Q: The target is a CopG family transcriptional regulator from Coriobacteriia, possibly just one domain of it: MDYPEMVSCRMTSGDLDRLTASAQRAGMARSEYLRTLIRIPASASGKGAVYVIDSRTMAKMLSELIRWGRHYNQAVRALNTIALFIRRGSPPEYGTFGQMLSEAEEKLEEVEQGRQVIEYVLADIAGSTSVSGD

The starting design is a 73-residue minibinder: HLSPEARRHAEEMIEILEEMIESHEEIFGDLEEAAELLPPDSPIGRALRRFIRERKPRFRMQRALAQLEALLQ

Structure prediction before any mutation:
């Protein structure tokens, strides 16, 4: 954690509502949203809200992709084991082989489903960014 | 255009996707070579060849990779 300093300020209930709504729209806690706004350079343009919205969504996408990557690595390790045993002339017994393939298939199916979700979300972000930028 | 944080996340996602694409090509190449070592009529050989046929073409990360790269322009 890298946030040792604290700032307090009083604000109107209307401004607090706007802050809350803006952070919610960006998928962030209020403190995250405020820290993000401070870091946007004044020369970046009047499109600062677009940057904030995309950052939270992209972070969630990265987290999901890392999770799918772990599932994929599990499948690859199992498949490597199968390939190695066959090349050494010691294939597993058929029932064990079937279980290993079935487990790999489950992991690969999860990755394919995740790929589809990722592509849908990325297309939505690109469409929103294009409309916002024009 | 993306915030600096969103850009860093997109760049990391690109690296992960590139690694997955390369790993996919390597593992299915190894499986195809292994399948060639098995008798055509063996139950293990048939199961492995079915798995390769059904799973190799479903792995399509290239479109997601292209979309991420477009966001960084």

Where do they meet?

A: Along the target's helices. The binder's first helix runs from target Ser55 past Leu62, Leu65 and Tyr72 to Arg87. Its second covers the stretch from Tyr94 to Glu109, and its third reaches Leu122. Nothing here is measured in a lab, as structures and outcomes are both computed.

Q: With the starting design as the running best, is binding preserved, improved or reduced by E5M/E12K?

A: Preserved, in the prediction. In the first helix, Met5 gives up the hydrogen bond from Glu5 to target Ser55. Lys12 rests against target Leu62 as Glu12 does, which suggests that this contact depends little on charge.

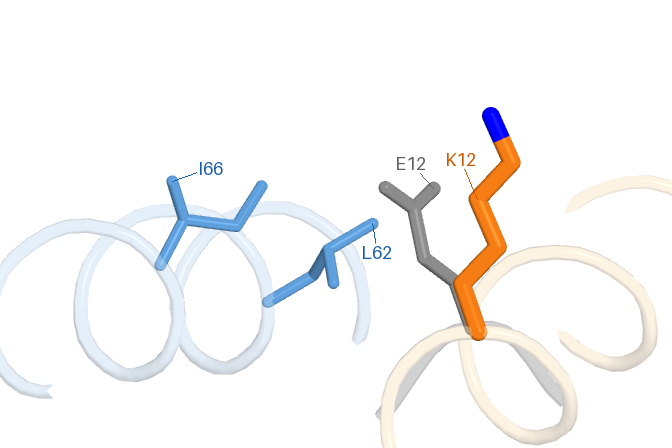
E12K beside target Leu62 and Ile66, with the old side chain gray, the new one orange and target residues blue. Dashes in these pictures mark polar contacts in a single prediction; the description keeps to bonds found in a majority of the models.

Q: Any binding benefit from F51V/L68I?

A: None, the pair is a predicted liability. Phe51, in the second helix, spans target Leu79, Leu101, Glu105 and Leu108, and the smaller valine loses Leu79 and Leu108. Ile68, in the third helix, keeps target Leu122, so the missing ring is the likelier cause.

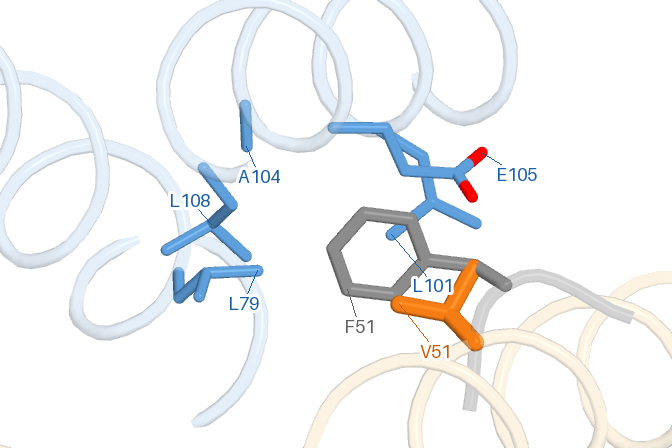
F51V among target Leu79, Leu101, Ala104, Glu105 and Leu108.

Q: Before I order S3K/M13R, does it hurt binding?

A: Yes, predicted binding suffers badly. Met13, in the first helix, nestles among target Met58, Met61, Leu62 and Leu65, while arginine retains only Leu62. A charge probably suits this oily patch poorly. Near the N-terminus, Lys3 also loses the contact Ser3 has with target Tyr51.

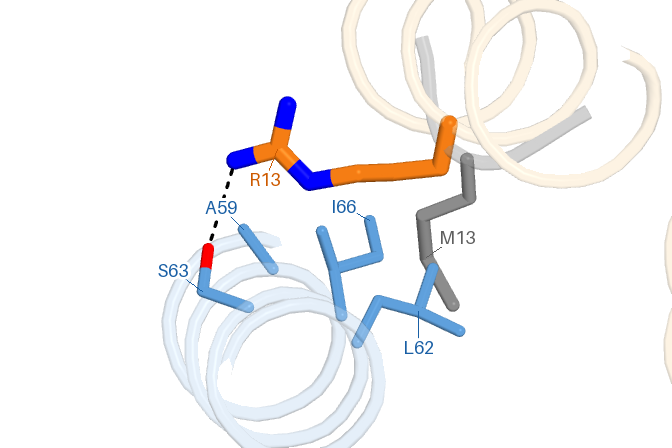
M13R near target Ala59, Leu62, Ser63 and Ile66, with the old binder laid onto the new pose.

Q: If we make S23Y/F59Y, do we lose affinity?

A: Yes, predicted affinity falls. Phe59, in the loop after the second helix, lies against target Tyr72 and Val111. Tyrosine leaves both and only grazes Glu112, so it may fit that space less well. In the first helix, Tyr23 is as marginal at the interface as Ser23.

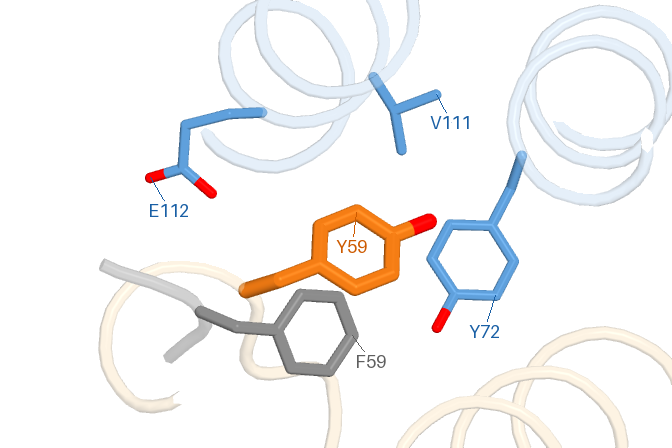
F59Y with target Tyr72, Val111 and Glu112.

Q: If the binder carries E5S/F28W, does binding get stronger?

A: No, it is expected to weaken. Ser5 loses the hydrogen bond to target Ser55, though Met5 loses it at no apparent cost. Trp28, in the first helix, presses on target Leu108, which Phe28 only brushes. The contacts don't clearly explain the decline.

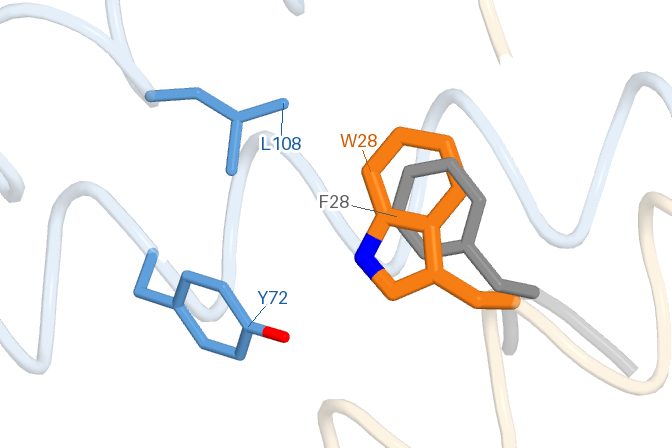
F28W beside target Tyr72 and Leu108.

Q: Does A10K/I44L count as affinity maturation?

A: No, it erodes modelled affinity. Leu44, in the second helix, keeps target Tyr94 and Phe97 and adds Pro91. Lys10, in the first helix, still meets target Met58. A charge beside that methionine may be unwelcome, but neither substitution is tested alone.

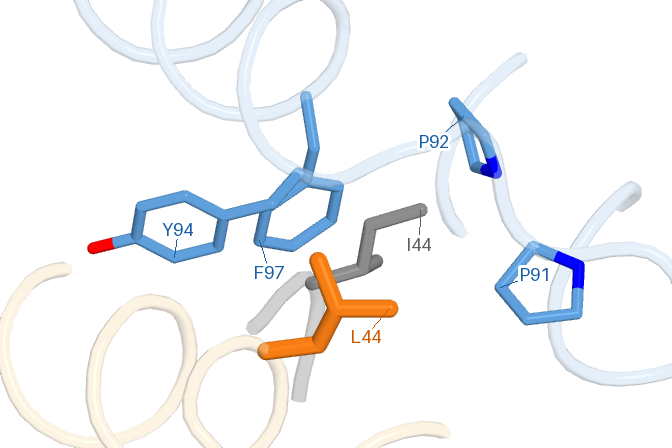
I44L with target Pro91, Pro92, Tyr94 and Phe97.

Q: What does M20S/P43E do to binding?

A: It is predicted to preserve it. In the first helix, Ser20 trades methionine's contacts with target Gly69 and Tyr72 for Trp68. Glu43, early in the second helix, stays against target Tyr94 like the proline. Both positions seem tolerant.

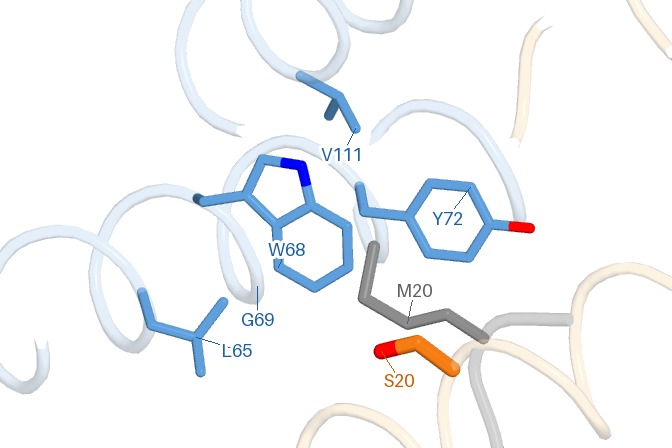
M20S among target Leu65, Trp68, Gly69, Tyr72 and Val111.

Q: Is anything gained from L37F/L38K?

A: No predicted benefit, and no harm. Where the first helix ends, Phe37 and Lys38 take over the leucines' contacts with target Arg87 and Ile86, respectively. Lysine's long carbon chain can plausibly stand in for leucine here.

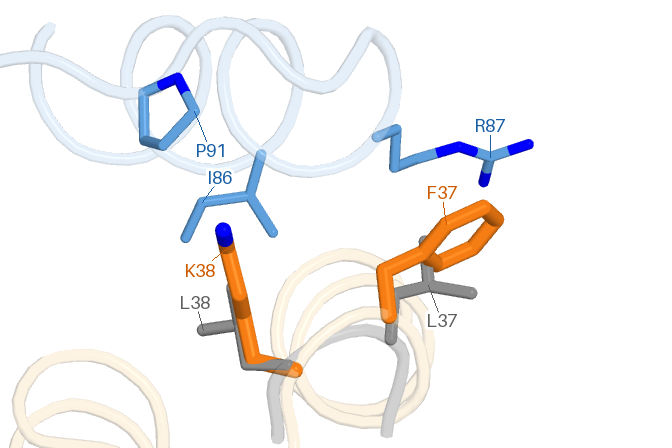
L37F and L38K near target Ile86, Arg87 and Pro91.

Q: Would R50H/M61L hurt binding?

A: No, it is computed to be essentially neutral. Position 50, in the second helix, has no lasting target contact with either side chain. In the following loop, the binder's Leu61 leans on target Arg115 as its methionine does, one hydrophobic residue replacing another.

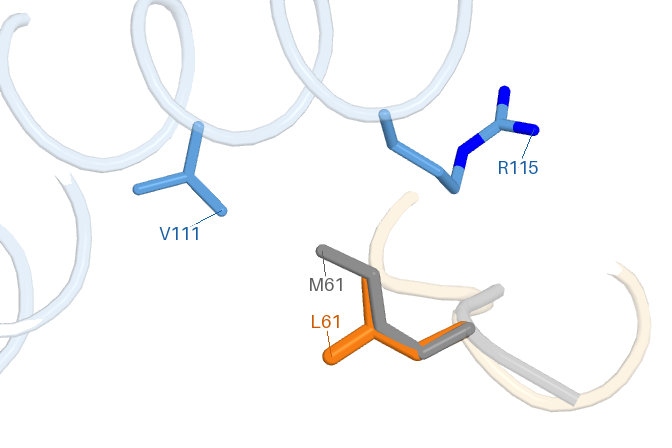
M61L beside target Val111 and Arg115.

Q: Does H1M/R55H cost affinity?

A: No, predicted affinity is kept. Met1 loses the N-terminal contact with target Tyr51. In the second helix, His55 gives up arginine's salt bridge to target Glu109, but keeps Leu108 and hydrogen-bonds to Glu105, which may compensate.

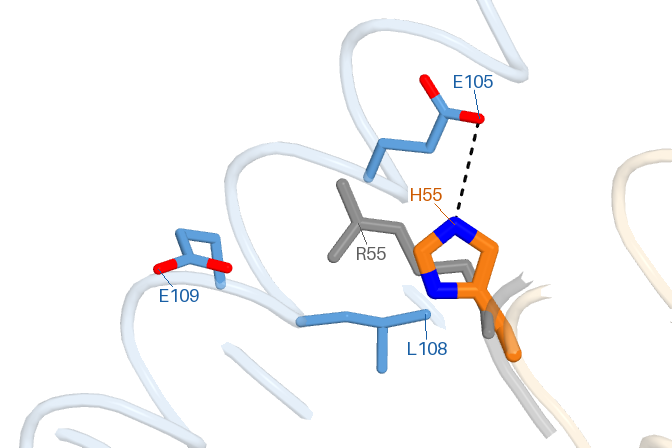
R55H with target Glu105, Leu108 and Glu109.

Q: Does binding strengthen with I44Y/R55N?

A: Yes, it is predicted to get stronger, and this variant becomes the running best. Tyr44 keeps isoleucine's contacts with target Tyr94 and Phe97, adds Pro91, and hydrogen-bonds to the backbone of Pro92 and Tyr94. Asn55 swaps the salt bridge with target Glu109 for a hydrogen bond to Glu105 and keeps Leu108. His55 does the same without a gain, and Leu44 reaches Pro91 in a weaker variant. That points toward tyrosine's hydrogen bonds, though it doesn't isolate them.

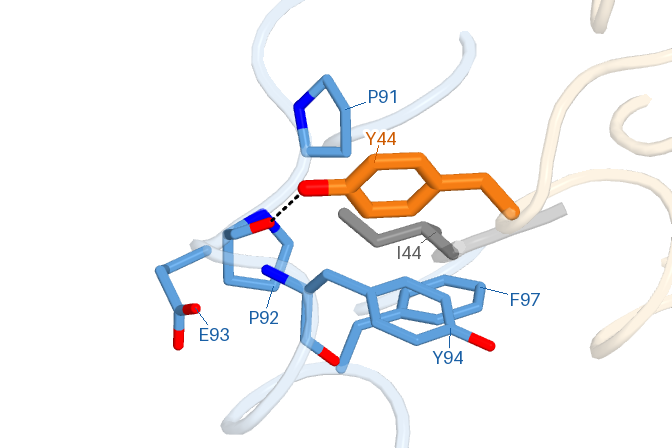
I44Y with target Pro91, Pro92, Glu93, Tyr94 and Phe97.

Q: On that background, does H9D/Q67M mature affinity?

A: No, modelled affinity stays flat. In the first helix, Asp9 keeps histidine's contacts with target Met58 and Leu62 but loses Ala59. In the third, Met67 adds target Ala123 to glutamine's Glu119 and Leu122. The two may offset each other, or both may matter little.

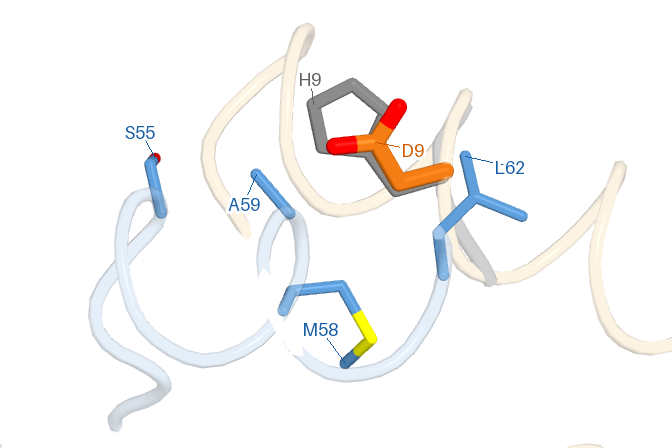
H9D near target Ser55, Met58, Ala59 and Leu62.

Q: Is binding preserved, improved or reduced following R58K/A64L?

A: Preserved, by prediction. In the loop, Lys58 loses arginine's salt bridge to target Glu109. In the third helix, Leu64 settles against target Arg115, Ile118 and Leu122, which alanine scarcely reaches. The extra packing brings no net gain.

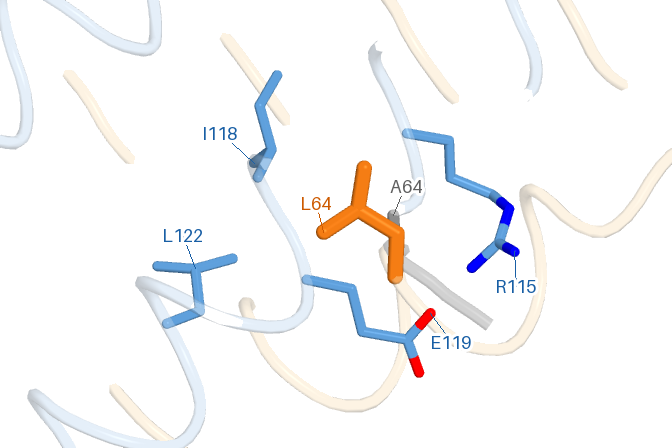
A64L among target Arg115, Ile118, Glu119 and Leu122.

Q: Any benefit from F59A/Q67M?

A: Yes, a predicted benefit, making this the new running best. Ala59 gives up the ring's contact with target Tyr72, touches Val111, and makes a backbone hydrogen bond to Glu112. The binder's Arg58 gains a salt bridge to target Glu105, so a small neighbor may let the loop sit closer. Met67 again adds target Ala123. Since it brings no gain alongside H9D, alanine is the likelier contributor, though that is unproven.

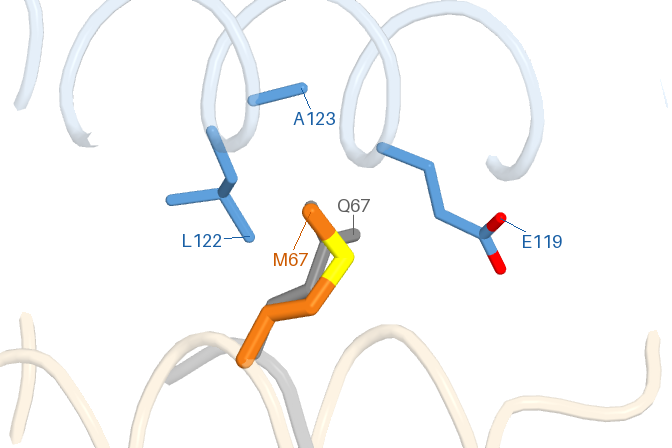
Q67M with target Glu119, Leu122 and Ala123.

Q: Before I add R58K/R60D to that design, does it hurt binding?

A: No, it looks essentially neutral in the prediction. This time Lys58 keeps arginine's salt bridges to target Glu105 and Glu109, so either positive side chain seems to serve. Loop position 60 only skims target Arg115, whichever charge it carries.

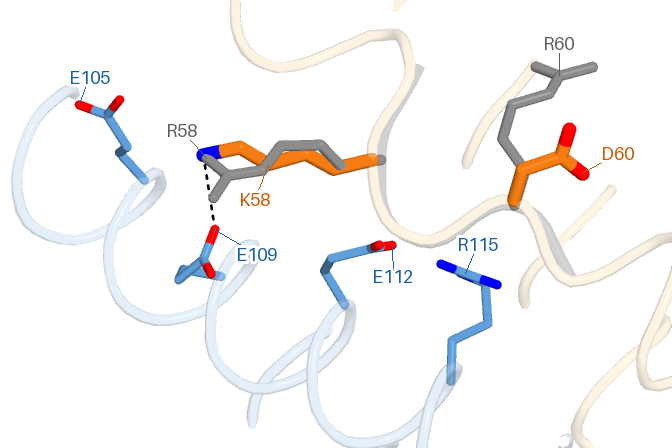
R58K and R60D near target Glu105, Glu109, Glu112 and Arg115.

Q: Do we lose affinity with E54R/R60D?

A: No, it is expected to hold. In the second helix, Arg54 turns a like-charge encounter with target Glu105 into a salt bridge, while Asp60 stays peripheral. The contacts don't explain why the better charge pairing earns nothing.

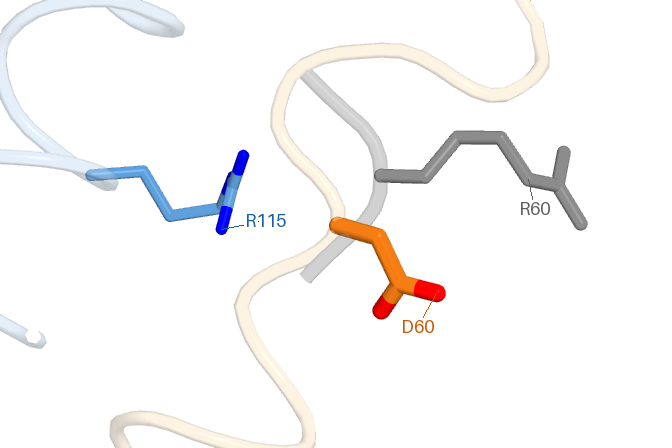
R60D beside target Arg115.

Q: Would S3I/A59Q make binding stronger?

A: No, predicted binding weakens instead. Gln59 loses alanine's contact with target Val111 and the backbone hydrogen bond to Glu112, and the binder's Arg58 loses its salt bridge to target Glu105. Ile3, like Ser3, hardly engages the target. This fits a loop that prefers a small residue at 59.

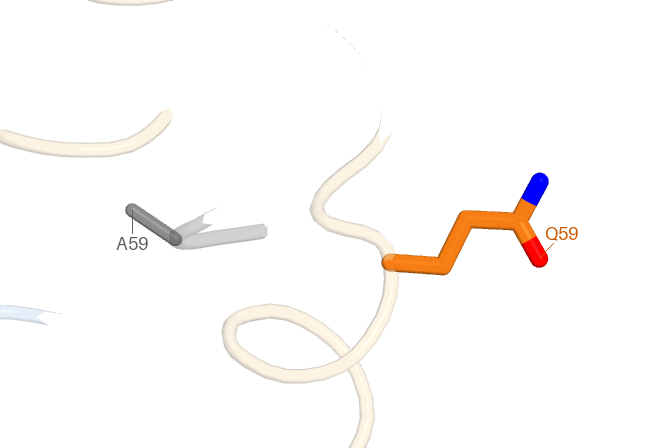
A59Q, with the old binder laid onto the new pose and no target residue close enough to draw.

Q: Is E12D/F51Y an affinity-maturing change?

A: No, it lowers computed affinity. Asp12 keeps target Leu62, but Tyr51 loses phenylalanine's contacts with target Ala104 and Leu108, and the binder's Asn55 loses its hydrogen bond to target Glu105. Taken with the valine result, this suggests a pocket that suits a full ring without a hydroxyl.

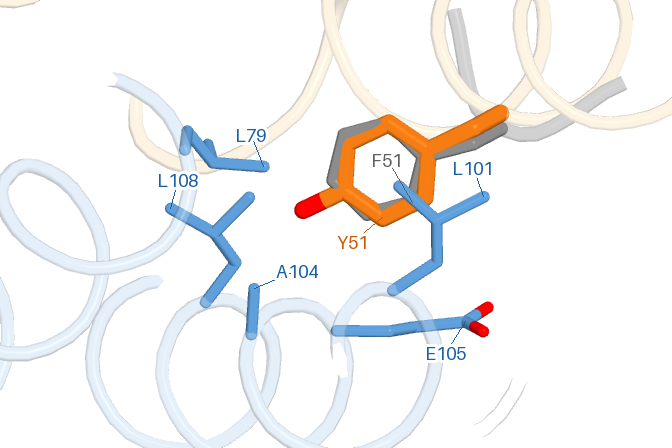
F51Y among target Leu79, Leu101, Ala104, Glu105 and Leu108.

Q: How does binding fare with M13H/R60A?

A: It is sharply reduced in the prediction. His13 keeps target Leu62 and Leu65 but loses the target's Met61. Ala60 makes a backbone hydrogen bond to target Arg115, while the binder's Ala59 loses its hold on target Val111 and Glu112. Either substitution could contribute, but both polar replacements of Met13 come with large losses, which implicates that position.

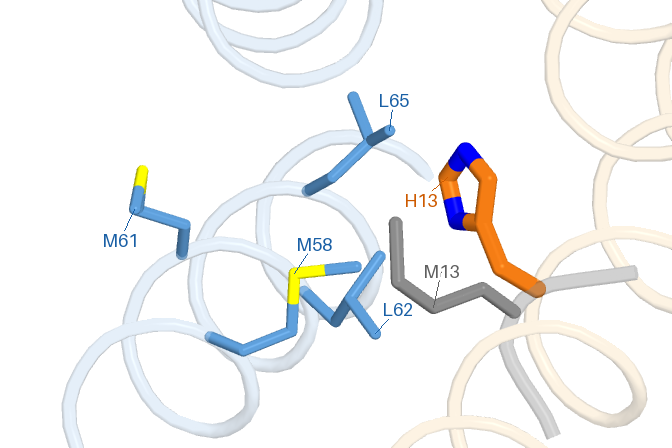
M13H with target Met58, Met61, Leu62 and Leu65.

Q: Which design is best overall?

A: The one carrying I44Y/R55N/F59A/Q67M, predicted to bind far better than the start, with a confidently modelled interface: HLSPEARRHAEEMIEILEEMIESHEEIFGDLEEAAELLPPDSPYGRALRRFIRENKPRARMQRALAMLEALLQ

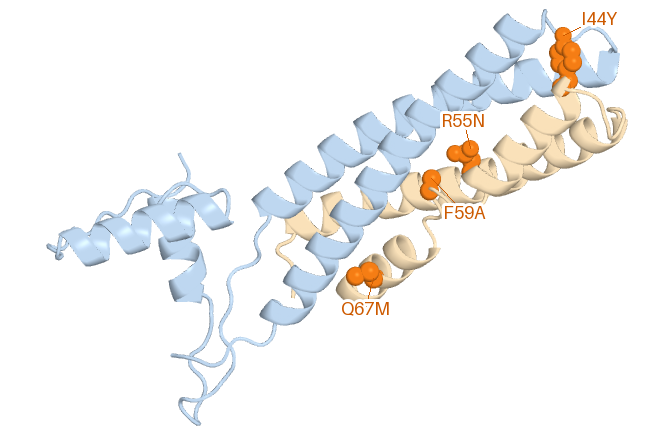
The final complex, with the target pale blue, the binder pale orange and side chains that differ from the start as orange spheres.

Q: What does this target want from a binder?

A: The predictions favor two hydrophobic anchors: methionine at binder position 13, against target Met61, Leu62 and Leu65, and phenylalanine at 51, among target Leu79, Leu101 and Leu108. They also favor tyrosine at 44, whose ring lies by target Tyr94 and Phe97 while it hydrogen-bonds to the nearby backbone, and a small residue at 59, beside target Val111 and Glu112. Asn55 and a positive residue at 58 suit the target's acidic Glu105 and Glu109, and Met67 extends the contact around target Leu122, though none shows a benefit of its own.

The predictions disfavor charged or polar residues at 13, valine or tyrosine at 51, and larger side chains at 59. All of this is inferred from paired substitutions, and extra contacts or salt bridges do not reliably improve predicted binding.